Reshaping a nanobody against a HicB family protein

The starting design is a 125-residue nanobody that rests its CDR2 and CDR3 loops against the strands of a HicB family protein, with CDR2 also reaching a neighboring helix. Structures and effects on binding alike are a model's informed estimates, and none has been measured. Residues are numbered sequentially along each chain, not by an antibody scheme.

Target sequence: MKTFTFKAVVEKDDGKWVAYVAELRDKGGATWGDTREEAIRNLEEVIRLLLEDMEECGELNLFEEKLRKKGVKISLEPFISVTV

Starting nanobody: DVQLVESGGGSVQAGGSLRLSCAASGKIRRILVMGWFRQAPGKEREGVAAGDIRVGSTYYADSVKGRFTVSLDNAENTVYLQMNSLKPEDTALYYCAAEEEVGRRVLDPDNWDYWGQGTQVTVSS

The predicted pose of the binder on its target:
Amino acid sequence: MKTFTFKAVVEKDDGKWVAYVAELRDKGGATWGDTREEAIRNLEEVIRLLLEDMEECGELNLFEEKLRKKGVKISLEPFISVTV
Amino acid sequence: DVQLVESGGGSVQAGGSLRLSCAASGKIRRILVMGWFRQAPGKEREGVAAGDIRVGSTYYADSVKGRFTVSLDNAENTVYLQMNSLKPEDTALYYCAAEEEVGRRVLDPDNWDYWGQGTQVTVSS
Repeated sequence: MKTFTFKAVVEKDDGKWVAYVAELRDKGGATWGDTREEAIRNLEEVIRLLLEDMEECGELNLFEEKLRKKGVKISLEPFISVTV
Repeated sequence: DVQLVESGGGSVQAGGSLRLSCAASGKIRRILVMGWFRQAPGKEREGVAAGDIRVGSTYYADSVKGRFTVSLDNAENTVYLQMNSLKPEDTALYYCAAEEEVGRRVLDPDNWDYWGQGTQVTVSS
């Protein structure tokens, strides 16, 4: 198992909360929620689904190299996404 | 390519209900969100409701909150709009839309790339 840690950006939009991860924005790493906390929880699930899909498609290693060049830490801990 | 086909439009009296459906087909694997927009005569297109198909979260315009419900059927690649307590000001051409990204302004029509042809809803007093 690998642990990815991302910074979440959370913004308010007309009484709802939109959250995204910059490193995954172009792959659909964004969603929303009724509260800030719900938006973050929903985003964590979205990111998990994206990373699982990348692993299934054999694309995760390339993504890991991209993150390593940006200084993002990758560990073999249980998967935990998104800290605000 | 993505095809969106709306159905369920019609005429009702104020206070009535209608349920719109939108079936998505084609290259839909990358679609993340689906939603409903509407355009009344002489007005600009406005967002009504949206859903994130991955996590099931919903988003509503204030003018329809509490009256309209969006729901998603991922098995059929279909989004629904249940419209209750309809008012004459809900009269519009209703469009289904789909998108491969989540915009910062969820109900902004400019953030949506795929569109149906629309289905007419007419609410008489």

The target's Trp32 lies among the binder's Val33, Asp52, Ser57, Tyr59, Val102 and Val106. In CDR2, Asp52 hydrogen-bonds to the target's Thr31, Arg54 to the backbone of its Gly28 and Ala30, and Val55 leans on helix residues Asn42 and Glu45. In CDR3, Arg104 and Arg105 form salt bridges with the target's Glu11 and Asp13. Each trial is compared with the baseline, the best design up to that point.

Once A50W and D52N are introduced, the predicted interaction weakens sharply. The binder's Ala50 only grazed the target's Trp32, while Asp52 lay against that ring and bonded to Thr31. The variant cannot be placed reliably on the target. A bulky indole may not fit at position 50, or an amide may be a poor substitute for the carboxylate at 52; the trial cannot separate the two.

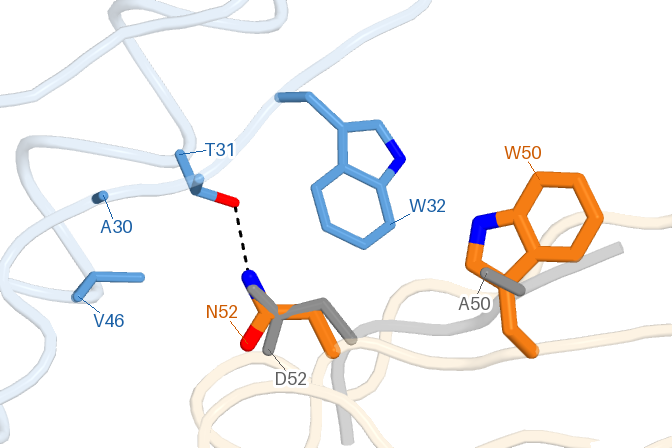
A50W and D52N beside target Ala30, Thr31, Trp32 and Val46, with old side chains in gray, new ones in orange and target residues in blue. Here and below, any dashes link polar atoms that lie close in one sampled model; the text counts only contacts that most of the models share.

In the event of G51W, affinity will probably fall a long way. The binder's Gly51, in CDR2, makes only glancing contact with the target's Trp32, and with tryptophan there the model finds no dependable docking. Exchanging the smallest residue for the largest plausibly crowds the loop or changes its shape.

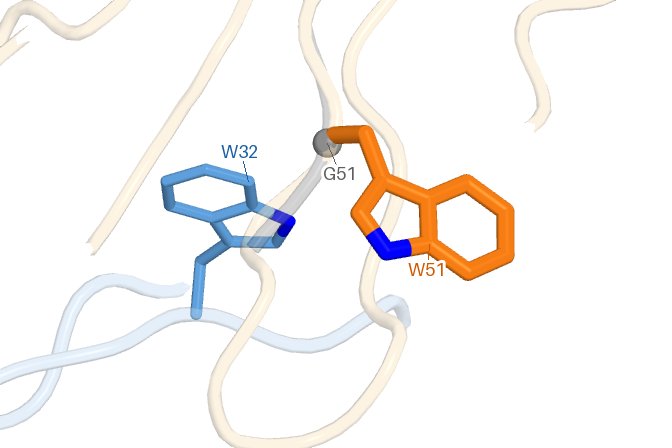
G51W laid onto the earlier design's pose, beside target Trp32.

With V33F and R105N in place, the binder is predicted to underperform the baseline. Val33 in CDR1 sat against the target's Trp32, and Arg105 paired with its Asp13. The variant's placement is uncertain, so its contacts cannot be read. Either the larger ring or the lost positive charge could be responsible.

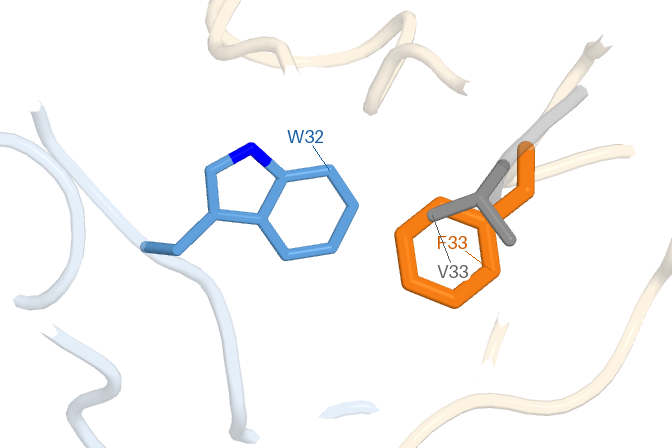
V33F beside target Trp32.

For Y59V, the predicted effect on binding is favorable. The binder's Tyr59 hydrogen-bonded to the side chain and backbone of the target's Asp13. Valine gives up those bonds but still touches Lys16 and Trp32. Its neighbors shift too: Ser57 leaves the target's Trp32 to bond with Thr31, Thr58 loses its backbone bond to Trp32, Val55 reaches Val46, and the Arg105 backbone bonds to Asp13. The benefit may come from this resettling of the loops. Y59V enters the baseline.

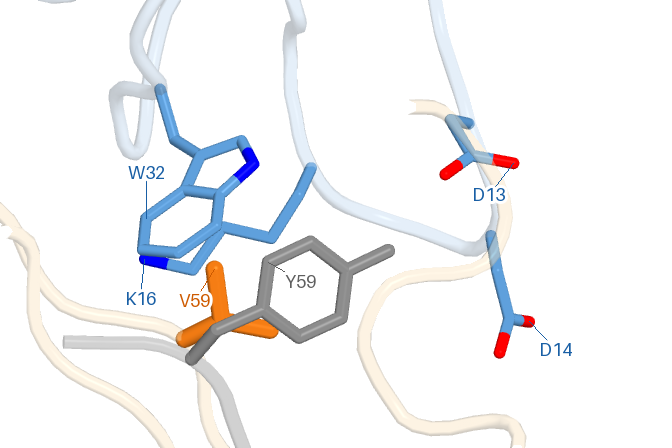
Y59V beside target Asp13, Asp14, Lys16 and Trp32.

Upon introducing G51P and S57D, the complex is expected to form far less readily. Gly51 had skimmed the target's Trp32 and Ser57 had bonded to its Thr31; now no trustworthy arrangement emerges. Proline restricts a backbone that glycine left flexible, and aspartate brings negative charge near the target's Glu38. Either could be costly.

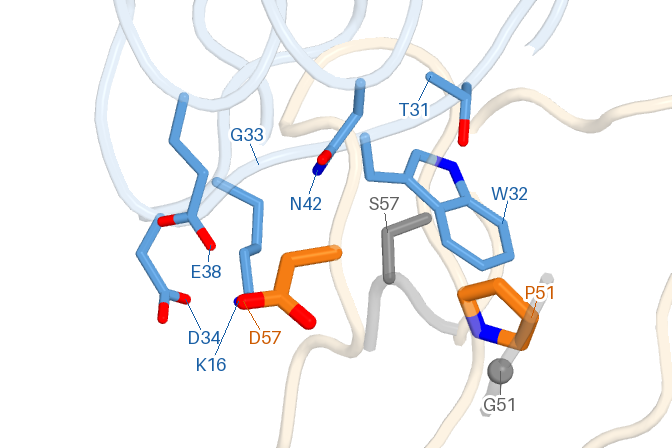
G51P and S57D laid onto the earlier design's pose, beside target Lys16, Thr31, Trp32, Gly33, Asp34, Glu38 and Asn42.

Once S57I and V106T are made, the modelled interaction becomes much weaker. Ile57 touches the target's Trp32 and Asn42 but cannot keep serine's hydrogen bond to Thr31. Thr106 stays against Trp32, as valine did, and adds a hydrogen bond to it. The pair puts a greasy group at a polar site and a polar group at a greasy one, and either mismatch might outweigh the new contacts.

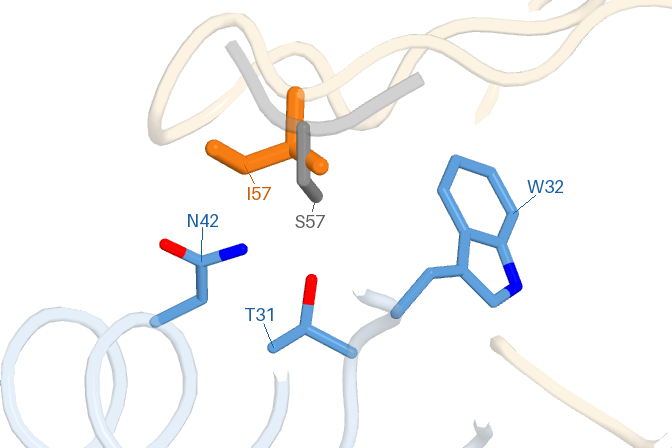
S57I beside target Thr31, Trp32 and Asn42.

In the event of E101I and V106L, affinity will probably increase. Position 101 in CDR3 has no lasting contact with the target as either residue. Leu106 lies against the target's Trp32 like the valine before it, while Ser57 regains contact with that residue and bonds to its backbone and to Asn42. The longer leucine may cover the ring better, or removing the charge at 101 may help the loop. Neither edit can be credited alone, and both are carried forward.

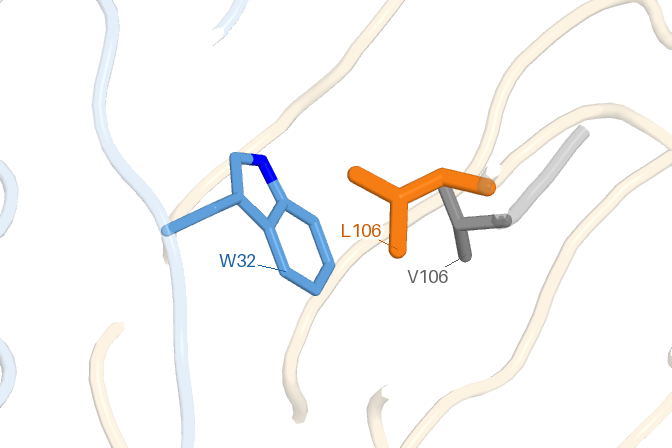
V106L beside target Trp32.

With D110E in place, the binder is predicted to match the baseline. Neither aspartate nor glutamate at this CDR3 position engages the target consistently, and the edit preserves the charge, so little change is reasonable. The baseline keeps Asp110.

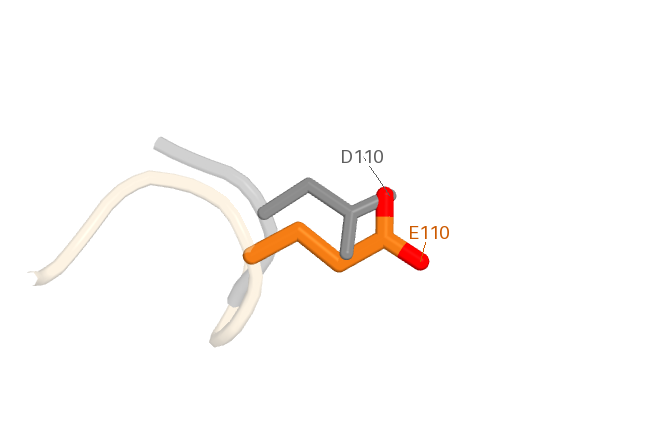
D110E, with no target residue near enough to draw.

For the reversion V59Y, the computed verdict is neutral. Where Val59 touched the target's Lys16, tyrosine also reaches Trp32 and hydrogen-bonds to the side chain and backbone of Asp14. The binder's Arg29 gains a salt bridge with the target's Asp53. In exchange, Ser57 loses its bond to Asn42, Val102 its contact with Thr31, and Arg105 its backbone bond to Asp13. Valine's earlier advantage thus seems to depend on the surrounding sequence. Val59 stays.

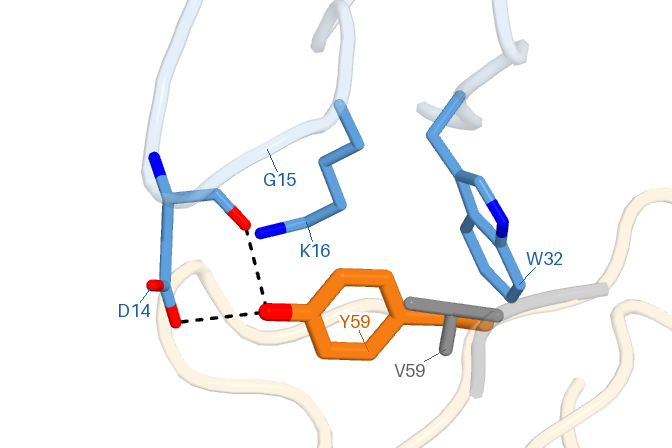
V59Y beside target Asp14, Gly15, Lys16 and Trp32.

Upon introducing V33A, the complex is expected to form less readily. Ala33 still touches the target's Trp32, but with two fewer methyl groups it presumably covers less of the ring. The binder's Ser57 also loses its bond to Asn42. A new backbone bond from Thr58 to the target's Lys16 and contact between Val59 and Trp32 apparently do not make up the difference.

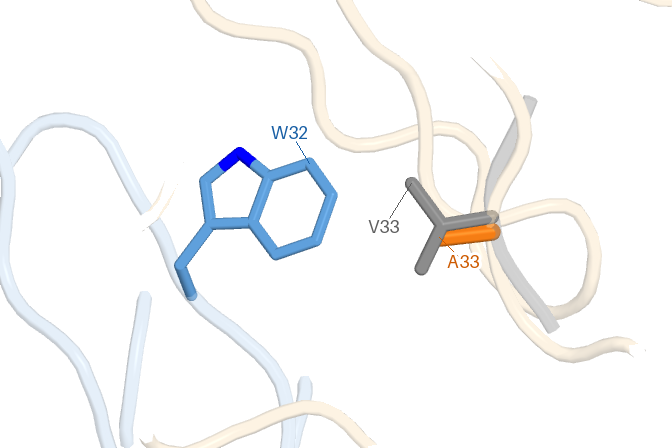
V33A beside target Trp32.

Once D52G is introduced, the predicted interaction deteriorates severely. Glycine removes the side chain that bonded to the target's Thr31 and rested on Trp32, and the binder's position becomes uncertain. This edit isolates Asp52 and suggests that it anchors CDR2, although glycine's flexibility may add to the damage. It does not settle whether asparagine alone would serve.

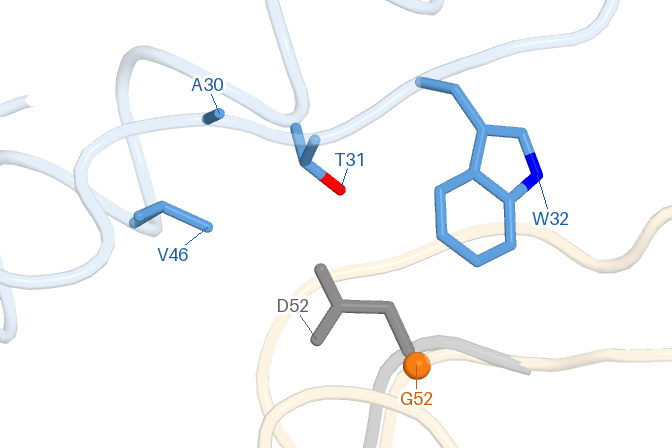
D52G laid onto the earlier design's pose, beside target Ala30, Thr31, Trp32 and Val46.

In the event of V33A together with V102I, affinity will probably stay put. Ala33 remains against the target's Trp32. Ile102 keeps valine's contacts with Ala30, Thr31 and Trp32 and adds a backbone bond to Arg25, while Val59 reaches Trp32 and Leu106 reaches Val18. Since V33A alone lowers the prediction on this same baseline, the larger isoleucine seems to compensate, perhaps by restoring bulk around the ring. Neither edit is retained.

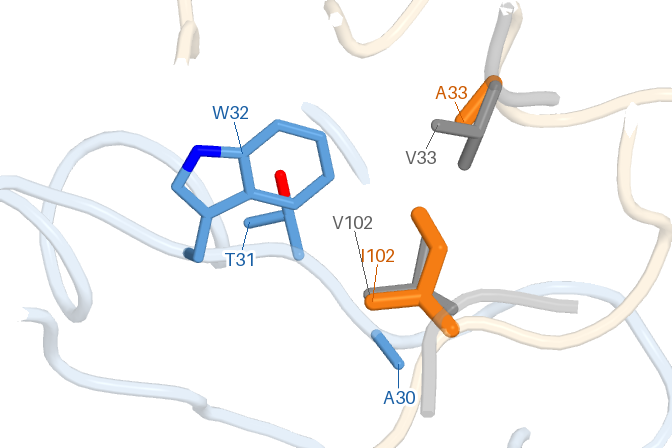
V33A and V102I beside target Ala30, Thr31 and Trp32.

With S57T in place, the binder is expected to perform on a par with the baseline. Threonine keeps serine's contact with the target's Trp32 and the bond to its backbone, but drops the bond to Asn42; Val59 again meets Trp32. A small side chain with a hydroxyl appears sufficient here, and the Asn42 bond dispensable. Ser57 remains.

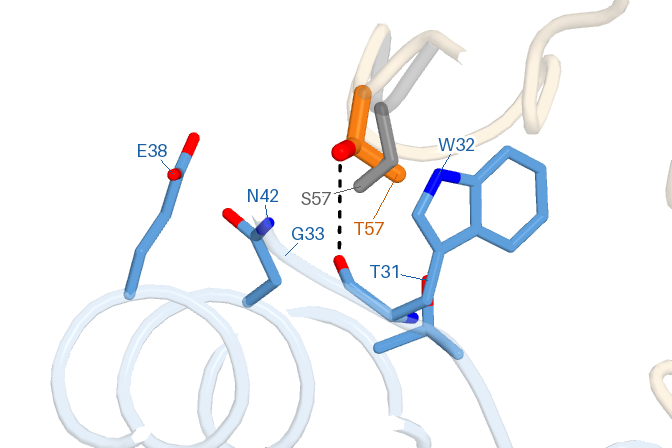
S57T beside target Thr31, Trp32, Gly33, Glu38 and Asn42.

For I53T, the predicted effect on binding is favorable. Neither residue at this CDR2 position holds a steady contact with the target, so the contacts do not explain the gain. A smaller, more polar side chain between Asp52 and Arg54 might help the loop present those neighbors, but that is conjecture. I53T joins the baseline.

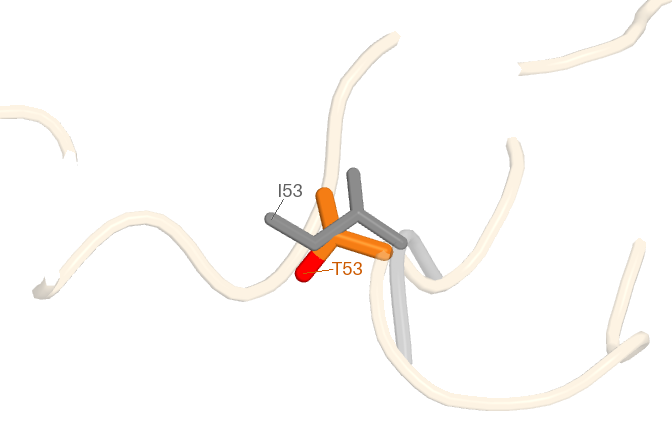
I53T, with no target residue near enough to draw.

Upon introducing V102I by itself, the complex is expected to form about as readily as before. Isoleucine covers the same target residues, Ala30, Thr31 and Trp32, though the backbone bond that Val102 now makes to Arg25 disappears. The binder's Lys65 also comes close to the like-charged Lys16 of the target. With valine at position 33, the extra bulk seems to offer nothing, and Val102 is kept.

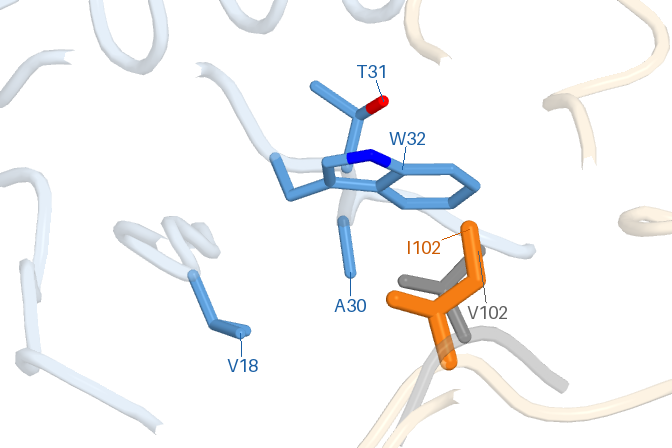
V102I beside target Val18, Ala30, Thr31 and Trp32.

Once V33A is applied to the baseline carrying Thr53, the modelled interaction weakens. Alanine again touches the target's Trp32, while Val55 gains contact with Asn42 and the Thr58 backbone bonds to Lys16. The same result in a second background supports the inference that a lone methyl group fills this space too loosely.

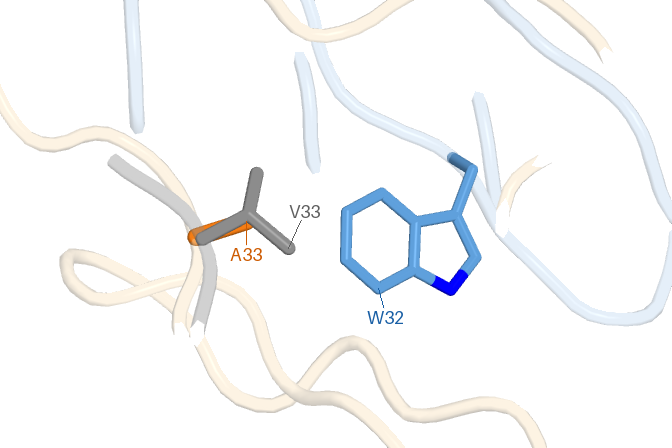
V33A beside target Trp32.

In the event of L32V, affinity will probably remain much the same. The binder's Leu32, in CDR1, lies against the target's loop residue Gly28, which the shorter valine scarcely reaches. Val55 picks up contact with Asn42, and Leu106 with Lys16. The Gly28 contact seems either minor or easily offset, and Leu32 stays.

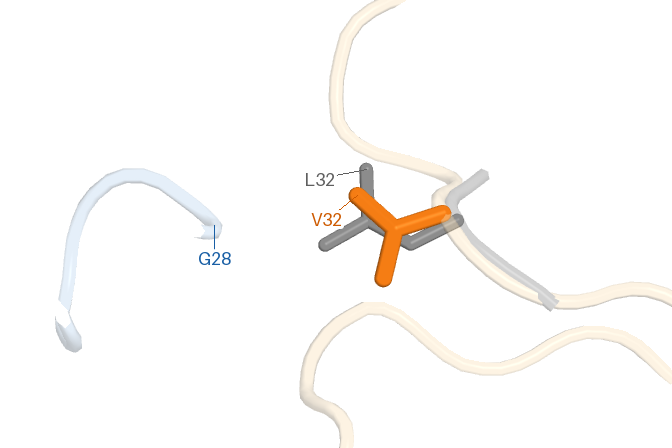
L32V beside target Gly28.

With S57N in place, the binder is predicted to fall short of the baseline. Asparagine preserves serine's bonds to the target's Thr31 and the Trp32 backbone, and still touches Trp32, but loses the bond to Asn42. Val55 gains contact with Asn42, and Leu106 with Lys16. Threonine lost that same bond without a penalty, so a poorer fit of the longer amide is the likelier explanation.

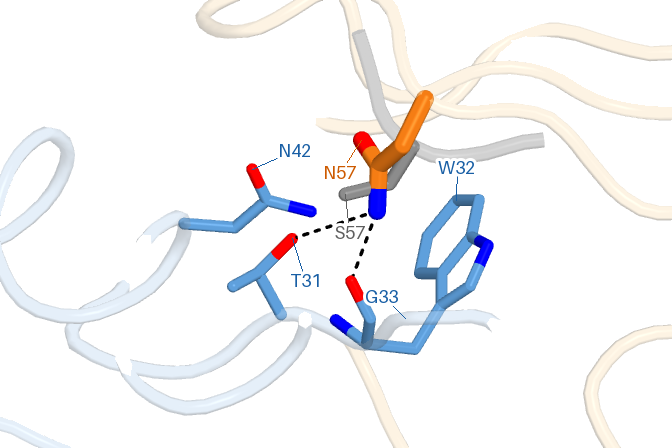
S57N beside target Thr31, Trp32, Gly33 and Asn42.

The best design overall carries I53T, Y59V, E101I and V106L. It is predicted to bind far better than the starting nanobody, and its interface is modelled with confidence.

Final nanobody: DVQLVESGGGSVQAGGSLRLSCAASGKIRRILVMGWFRQAPGKEREGVAAGDTRVGSTVYADSVKGRFTVSLDNAENTVYLQMNSLKPEDTALYYCAAEEIVGRRLLDPDNWDYWGQGTQVTVSS

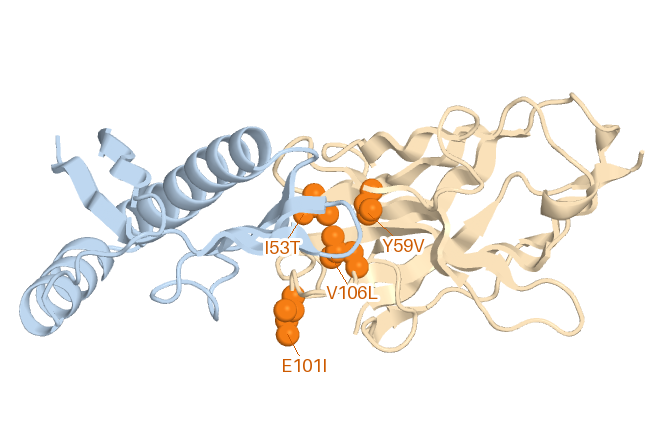
The whole final complex, with the target in pale blue, the binder in pale orange and the side chains that differ from the start as orange spheres.

Against this target, the predictions favor a binder that surrounds Trp32 with medium-sized aliphatic side chains: valine at 33, valine or isoleucine at 102, and leucine at 106, the last supported only together with Ile101. Beside that ring they favor a compact polar CDR2, with Asp52 bonding to the target's Thr31, serine or threonine at 57 bonding to the Trp32 backbone, and threonine at 53 just off the interface. At the edges, the best design keeps Arg54 on the backbone of the target's Gly28 and Ala30, Val55 on the helix and Arg104 paired with Glu11, though none of these was varied. Position 59 accepts valine or tyrosine in the later background, and positions 32 and 110 tolerate the conservative changes tried.

The predictions disfavor stripping the side chain from Asp52, putting bulk at Gly51, placing asparagine at 57, and shrinking Val33 without compensation nearby. Trp50, Asn52, Pro51, Phe33, Asn105, Thr106 and aspartate or isoleucine at 57 appear only in unfavorable pairs, so they warrant caution without being individually ruled out. Additional contacts are a poor guide on their own: the favored designs seem to be those whose side chains suit the space around the target's Thr31 and Trp32.